Substitutions in an antibody Fv against a bacterial UPF0033 domain-containing protein

Target, a bacterial UPF0033 domain-containing protein (residues unprefixed): MDLRGEECPYTFLKARLALEPLPPGARLRVVVDNDTSARDVPRSLAGAGHRVLAIEPGEAGVHVIVVERGGP

Starting Fv (heavy chain H: and light chain L:, each numbered sequentially): VH: EVQLQESGPGLVKPGGSLSLSCAASGFTYRLQLESWVRQTPERGLEWVAYIRISFGKSYAPSTVKGRFTVSRDNAKNTLYLQMNSLTSEDTAVYYCAADTSPTHDSLEYWGQGTLVTVSS VL: DIQMTQSPASLSASVGDRVTITCRASENVNNYLAWYQQKPGKSPKLLVYNADNLEEGVPSRFSGSGSGTDFSLTISSLQPEDFATYYCQHDDEKSLTFGSGTKLEIK

The two are predicted to dock like this:
Amino acid sequence: MDLRGEECPYTFLKARLALEPLPPGARLRVVVDNDTSARDVPRSLAGAGHRVLAIEPGEAGVHVIVVERGGP
Amino acid sequence: EVQLQESGPGLVKPGGSLSLSCAASGFTYRLQLESWVRQTPERGLEWVAYIRISFGKSYAPSTVKGRFTVSRDNAKNTLYLQMNSLTSEDTAVYYCAADTSPTHDSLEYWGQGTLVTVSS
Amino acid sequence: DIQMTQSPASLSASVGDRVTITCRASENVNNYLAWYQQKPGKSPKLLVYNADNLEEGVPSRFSGSGSGTDFSLTISSLQPEDFATYYCQHDDEKSLTFGSGTKLEIK
Repeated sequence: MDLRGEECPYTFLKARLALEPLPPGARLRVVVDNDTSARDVPRSLAGAGHRVLAIEPGEAGVHVIVVERGGP
Repeated sequence: EVQLQESGPGLVKPGGSLSLSCAASGFTYRLQLESWVRQTPERGLEWVAYIRISFGKSYAPSTVKGRFTVSRDNAKNTLYLQMNSLTSEDTAVYYCAADTSPTHDSLEYWGQGTLVTVSS
Repeated sequence: DIQMTQSPASLSASVGDRVTITCRASENVNNYLAWYQQKPGKSPKLLVYNADNLEEGVPSRFSGSGSGTDFSLTISSLQPEDFATYYCQHDDEKSLTFGSGTKLEIK
């Protein structure tokens, strides 16, 4: 899921909405291009009951959030 | 065994400089954040630098900005603090601390601390 | 800058007591707050992260609560090893601000 150009809270909301139809245990890769989203989105997704597995560096300023869909 | 090990204690005259190091070993998870935190009985805990390793960015509070520089040797997994223009107010125990979690910026791991004394 | 006001500065209590320590932020900090324990001559130890998440290996008698501006650390039944200084800490993009500490002493 490519969210480059998005800013919080829309980055989090779009990631959460994309996770909702997925079965528990499914993985989503969320690409962001700003440090604020890379810091805040993982915490917000964990607070919504999902499991953040990693934040992987991309090219300059790009981060890839790897998240696992939590329970219902 | 996970370990953070600061360089040994330092004694420096006012106006002088000192470099601290912190070697990280035994970590099975990627380090996300490292920080230097100092402490005196009077002031408690005070962060003086941190680096977001995955972001390649570092920060320092205004009280030490321009005098303290944090850097990292990623190949050696070693954090450094360069301290310049030291005054007696910089006398403290300096801790190295680290975090491996993607979902908080809290300091999970701490070194044992090293005493820096700035005195005539 | 966000100010973190920690209360009380010191507290005397007995083994078995329920103890609550508070931390107040000058503005909304969401749940970006941690609690640390430090015993004399030792390094700080993380107890709670993100306001109410207990760090692995921390006894279940510790709990954190709060969001926004008002936060608490509670010890449900004080043990001899819990006499220490406790610090709250807020994080944001550019800073890792500690509270002034609460010293918990045996009565």

All structures and binding outcomes here were computed, and none came from measurement.

Trial 1. The binder bearing H:Y29S, H:S54A, H:D99S and H:H104S was predicted to engage the target less tightly than the starting design, the first incumbent. H:S54 had grazed target P57 and H63, and H:H104 had grazed R43, while the other two made no lasting contact. The variant could not be placed reliably, and such sparse contacts did not explain the loss.

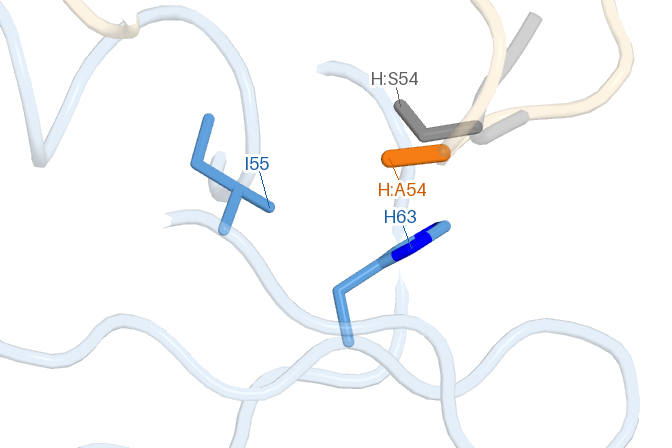
H:S54A near target I55 and H63, with the old side chain gray, the new one orange and target residues blue. Throughout, dashed lines are the polar contacts of just the one model drawn; a bond that most other predictions lack is treated as absent in the text.

Trial 2. As far as predicted binding went, H:K57L with H:D105Y was strongly detrimental. H:K57 in CDR-H2 had formed a salt bridge with D35, and H:D105 in CDR-H3 had formed bridges with R39 and R43. No dependable pose emerged. Both replacements were uncharged, so the loss of complementary charge was the likely cause.

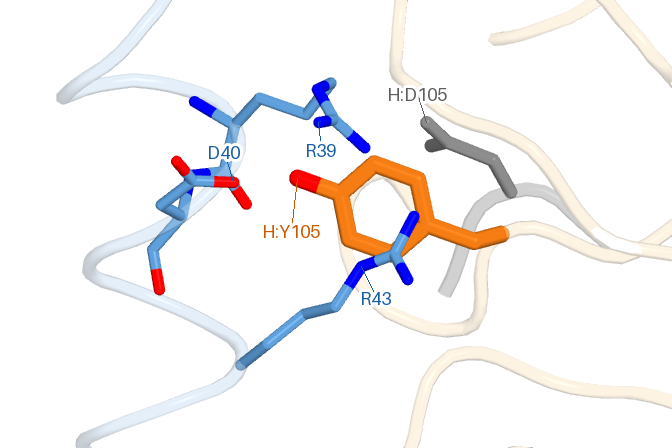
H:D105Y overlaid on the incumbent's pose, with target R39, D40 and R43.

Trial 3. For H:S54F with L:D92N, the predicted outcome was a loss of affinity. H:S54 had lain at the edge of P57 and H63, and L:D92 in CDR-L3 had just reached R39. A phenyl ring may have been too large for the serine's site, but the new pose was too uncertain to show this.

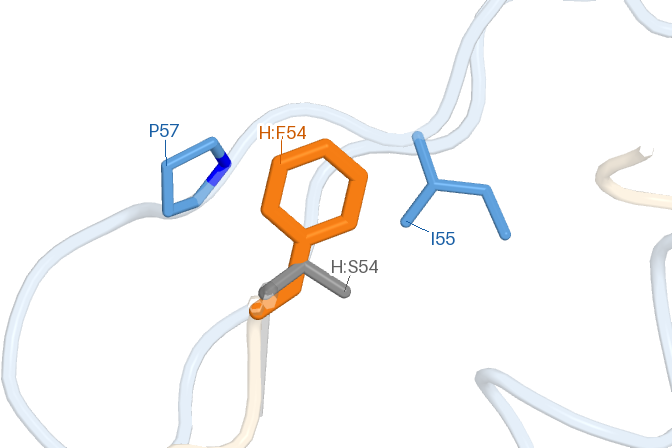
H:S54F beside target I55 and P57.

Trial 4. For modelled binding, the combination of H:H104D, H:S106T, H:E108D and L:D92S was harmful. Only H:H104 and L:D92 had reached the target, brushing R43 and R39 respectively. An aspartate near R43 looked chemically reasonable, yet the variant found no convincing placement. Three changes within CDR-H3 could have altered the shape of that loop.

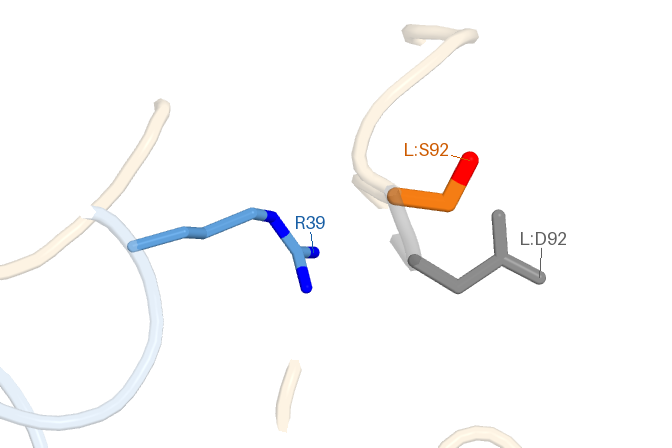
L:D92S beside target R39.

Trial 5. The binder bearing H:R30I, H:S54K, H:K57R and H:D105E was predicted to hold the target far less tightly than the incumbent. H:R30 had rested against P57, with H:S54 nearby, while H:K57 and H:D105 had supplied salt bridges. The new contacts were unresolved. Both bridging positions kept their charge, so either side-chain geometry mattered there or the other two substitutions did the damage.

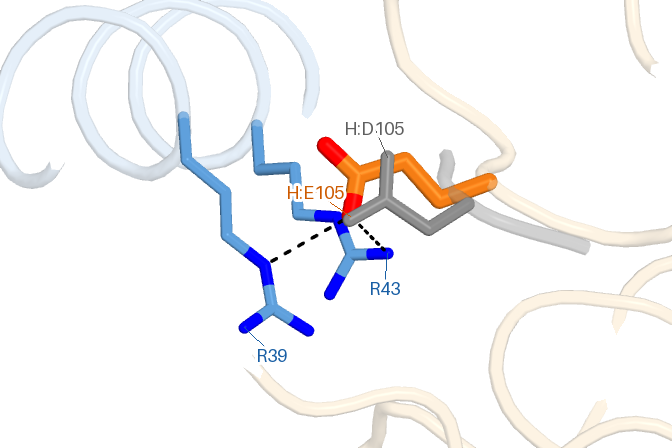
H:D105E with target R39 and R43.

Trial 6. In terms of computed binding, H:R30T, H:P102N, L:Y32V and L:D91E together were severely detrimental. Besides the H:R30 contact with P57, they affected H:P102 against strand residues V52, A54 and I55, and the L:D91 salt bridges to R39 and R43. L:Y32 had lain against both arginines and hydrogen-bonded to D40. No credible complex resulted, plausibly because a polar amide faced a nonpolar patch and valine lacked tyrosine's reach.

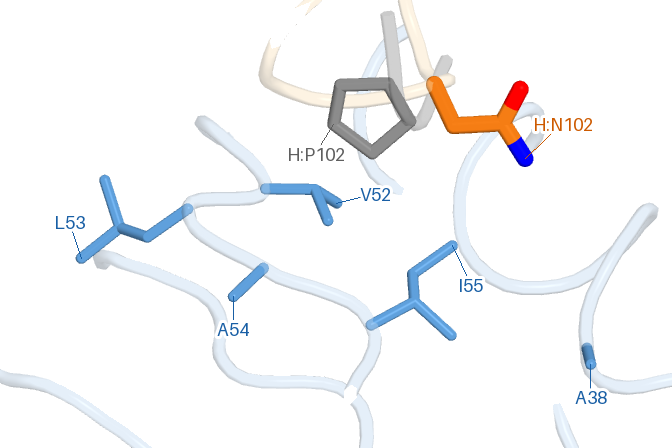
H:P102N with target A38, V52, L53, A54 and I55.

Trial 7. H:E34M, H:F55L, H:T103V and H:H104D came next, with a predicted loss of affinity. H:F55 had packed against D35, A38 and H63, and H:T103 against P42, A46 and V52. The variant's placement was uncertain. Losing the aromatic ring was one possible cause and H:H104D, shared with trial 4, was another, but no substitution was isolated.

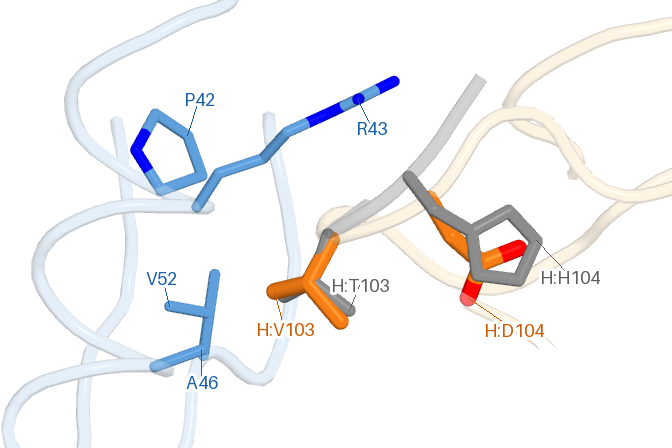
H:T103V and H:H104D with target P42, R43, A46 and V52.

Trial 8. For predicted binding, H:E34M with L:D92S was beneficial, and both were carried forward in a new incumbent. H:M34 in CDR-H1 made no steady target contact, like the glutamate before it, and L:S92 only skimmed R39, as the aspartate had. The contacts therefore did not explain the gain. Each substitution had appeared in a weaker variant, in trials 7 and 4, so a losing combination did not rule out its members.

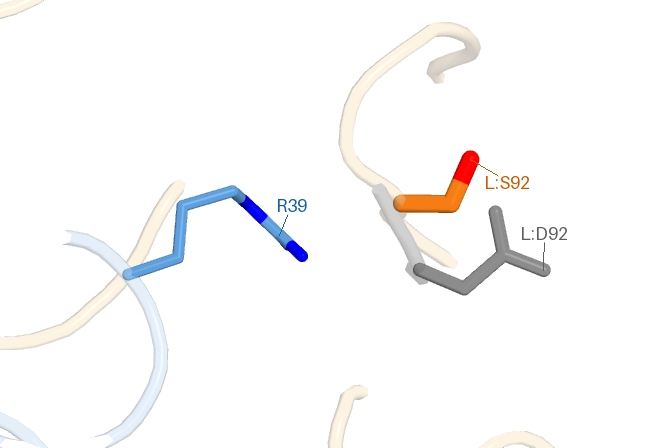
L:D92S next to target R39.

Trial 9. The binder bearing H:F55K and L:Y32K was expected to engage the target much less tightly than the incumbent. H:F55 had covered D35, A38, R39 and H63, while L:Y32 had met R39, D40 and R43. The model gave no trustworthy pose. The lysines removed two broad packing surfaces and probably brought repulsive charge close to the target's arginines.

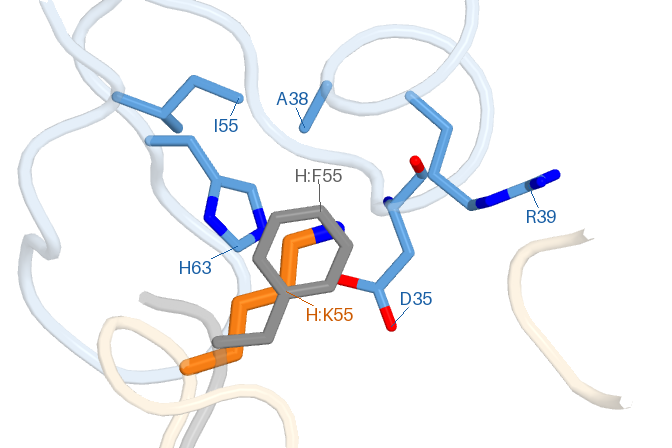
H:F55K overlaid on the incumbent's pose, with target D35, A38, R39, I55 and H63.

Trial 10. As far as modelled binding went, H:S54I with L:Y32L was highly detrimental. H:S54 had lightly touched I55, P57 and H63. The new arrangement was undetermined, but leucine could offer neither tyrosine's hydrogen bond to D40 nor an aromatic face for R39 and R43. The branched isoleucine may also have crowded CDR-H2.

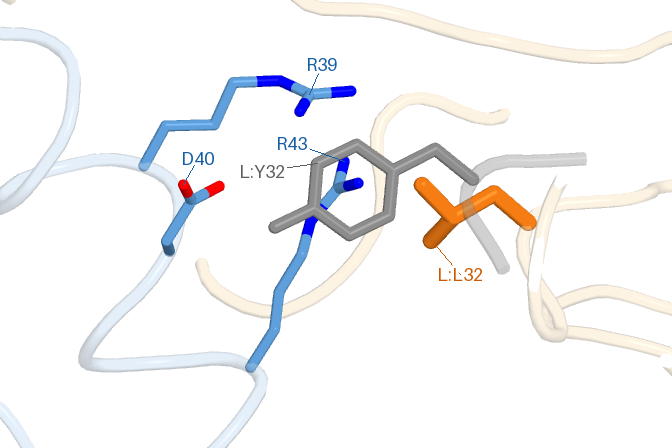
L:Y32L with target R39, D40 and R43.

Trial 11. For H:Y59W, H:P102R, H:T103N and L:Y32K, the predicted outcome was a large loss of affinity. H:Y59 had made no regular contact, whereas H:P102 and H:T103 had together covered A46, V52, A54 and I55. No clear binding mode remained. Arginine and asparagine seemed poorly suited to that nonpolar surface, although the loss of L:Y32 could also have been responsible.

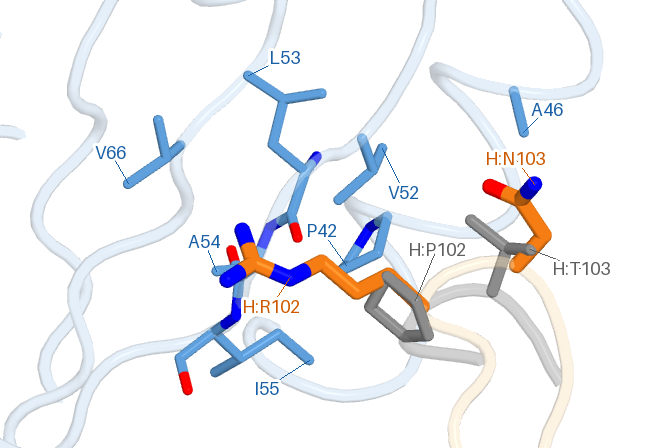
H:P102R and H:T103N overlaid on the incumbent's pose, near target P42, A46 and V52 to I55.

Trial 12. For computed binding, H:R52L with L:S92D was very harmful. H:R52 in CDR-H2 had sat close to the like-charged R39, so a neutral residue might have eased repulsion, yet the variant could not be positioned with confidence. L:S92D undid part of trial 8, and its effect could not be separated from that of the leucine.

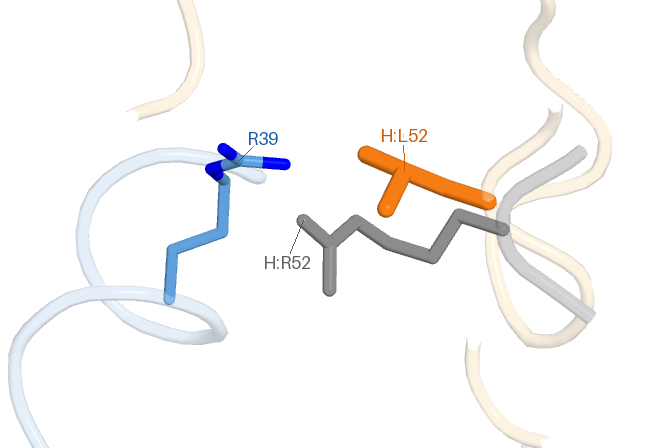
H:R52L beside target R39.

Trial 13. The binder bearing H:H104Y and L:S92D was predicted to bind far less tightly than the incumbent. The original residues had made only glancing contact with R43 and R39, and the new pose was unreliable, leaving the size of the loss unexplained. A second large drop with L:S92D suggested that serine was preferable in this background.

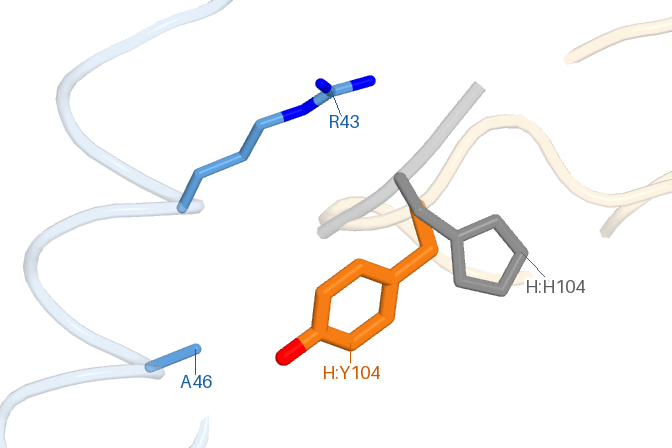
H:H104Y with target R43 and A46.

Trial 14. In terms of expected binding, H:R52K with H:S54R was strongly detrimental. The lysine kept the positive charge that had lain near R39, while the arginine replaced a small residue bordering I55, P57 and H63. No firm pose was obtained. Added bulk and charge at H:54 offered a plausible but unproven explanation.

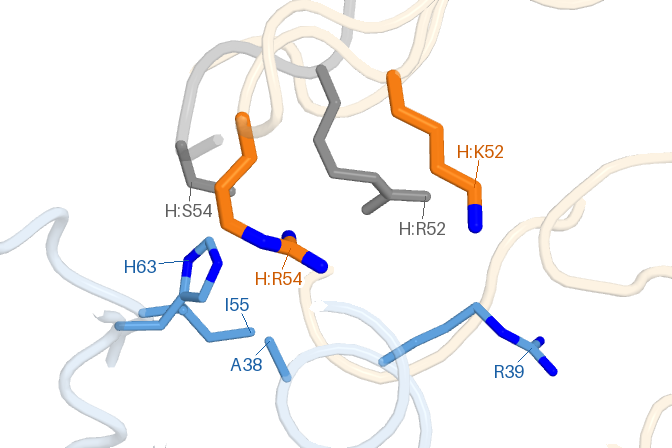
H:S54R and H:R52K with target A38, R39, I55 and H63.

Trial 15. H:R52D was paired with L:N50Y, and the prediction was a large loss of affinity. L:N50 in CDR-L2 had hydrogen-bonded to R43, and H:R52 had neighboured R39. The variant's contacts could not be established. Any attraction gained by reversing the charge may have been outweighed by losing that hydrogen bond or disturbing CDR-H2.

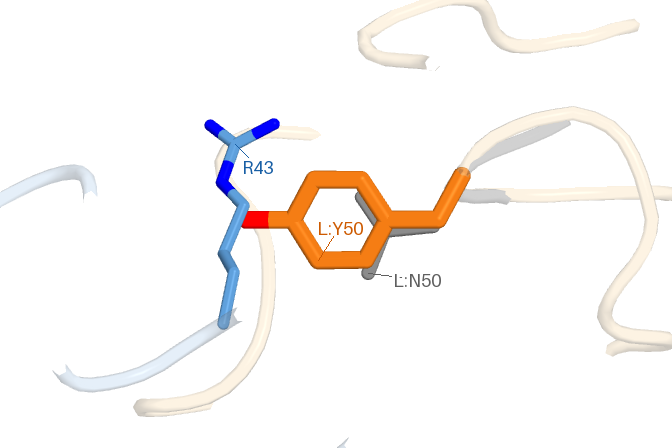
L:N50Y overlaid on the incumbent's pose, with target R43.

Trial 16. For modelled binding, H:T103E with L:K94W was beneficial, and the variant became the incumbent. H:E103 kept threonine's packing against A46 and V52 and added a hydrogen bond to the V52 backbone. L:K94 had made no stable contact, but L:W94 lay against D35, T36 and R39. Elsewhere, R39 lost its contact with H:F55 and its salt bridge with H:D105, and H:R52 now lay near R43 instead of R39. The new contacts apparently outweighed those lost, though neither substitution was tested alone.

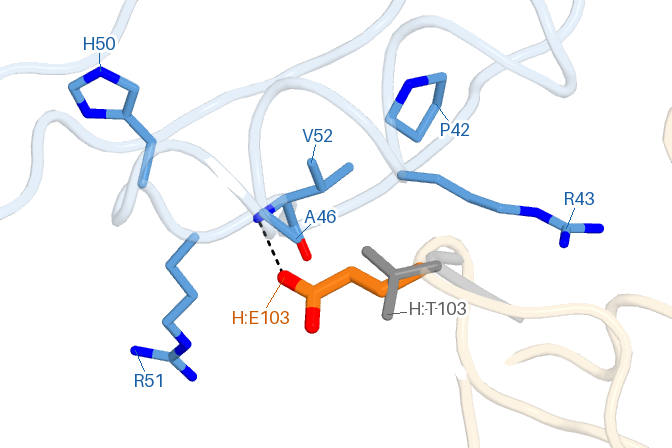
H:T103E with target P42, R43, A46, H50, R51 and V52.

Trial 17. The binder bearing H:R52K, H:P102L, H:E103V and L:E93T was predicted to engage the target more tightly than the incumbent, and all four substitutions were kept. H:K52 made no steady contact, removing a like-charge approach to R43. H:L102 retained proline's contacts with V52, A54 and I55 and added L53. H:V103 gave up the V52 hydrogen bond but packed against P42 as well as A46 and V52. Where L:E93 had only brushed R39, L:T93 formed a backbone hydrogen bond to it. Further backbone hydrogen bonds linked L:S92 to R39 and L:D91 to R43, while L:Y32 lost its bond to D40. Broader nonpolar packing and a better seated CDR-L3 may both have contributed.

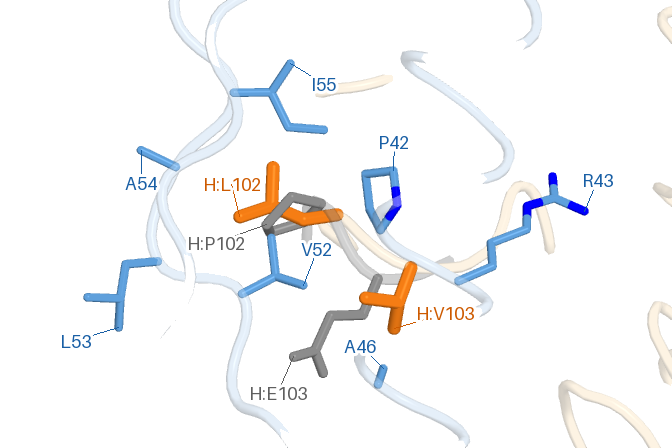
H:P102L and H:E103V with target P42, R43, A46 and V52 to I55.

Trial 18. As far as predicted binding went, H:H104I with L:Y32L was severely detrimental. H:H104 had only just touched R43, whereas L:Y32 had packed against it, and the variant had no well-defined pose. Since the D40 hydrogen bond was already gone, the result hinted that the tyrosine ring itself mattered, although H:H104I could have shared the blame.

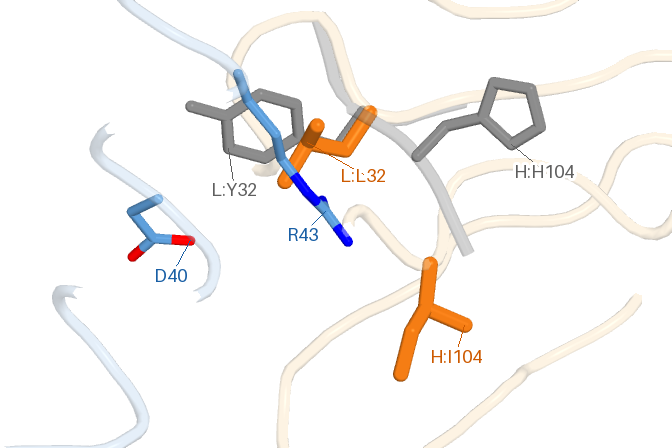
L:Y32L and H:H104I overlaid on the incumbent's pose, with target D40 and R43.

The best design was that of trial 17, which differed from the start by H:E34M, H:R52K, H:P102L, H:T103V, L:D92S, L:E93T and L:K94W. It was predicted to bind far better than the starting Fv, and its interface was modelled with moderate confidence.

Final sequence: VH: EVQLQESGPGLVKPGGSLSLSCAASGFTYRLQLMSWVRQTPERGLEWVAYIKISFGKSYAPSTVKGRFTVSRDNAKNTLYLQMNSLTSEDTAVYYCAADTSLVHDSLEYWGQGTLVTVSS VL: DIQMTQSPASLSASVGDRVTITCRASENVNNYLAWYQQKPGKSPKLLVYNADNLEEGVPSRFSGSGSGTDFSLTISSLQPEDFATYYCQHDSTWSLTFGSGTKLEIK

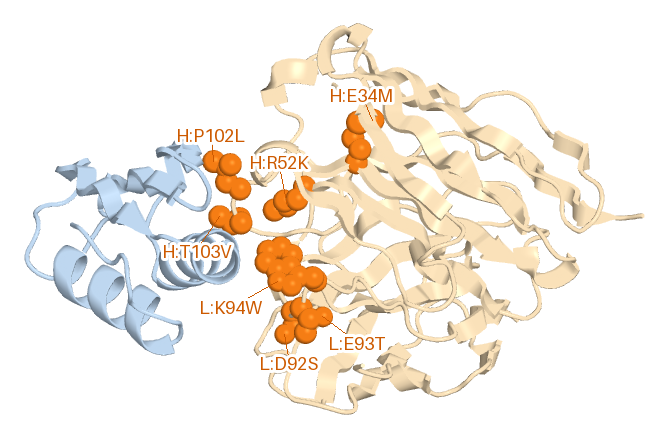
The whole final complex, with the target pale blue, the binder pale orange and side chains that differ from the start as orange spheres.

Against this target, the predictions favored nonpolar side chains in CDR-H3, with leucine at H:102 on the V52 to I55 strand and valine at H:103 against P42, A46 and V52. Glutamate was also accommodated at H:103, where it reached the target backbone. Around R43, they favored aspartates at H:105 and L:91 and tyrosine at L:32. Around D35, they favored lysine at H:57 for a salt bridge, with aromatic packing from H:F55 and L:W94. R39 was met by that tryptophan and by backbone hydrogen bonds from small, neutral residues at L:92 and L:93.

The predictions disfavored variants that replaced L:Y32, H:F55 or the salt-bridging residues, put polar or charged side chains at H:102, or restored aspartate at L:92. Every variant altered at H:S54 or H:H104 also fared worse, despite the light contacts there. Because substitutions always came in groups, each of these preferences remained an inference from combinations.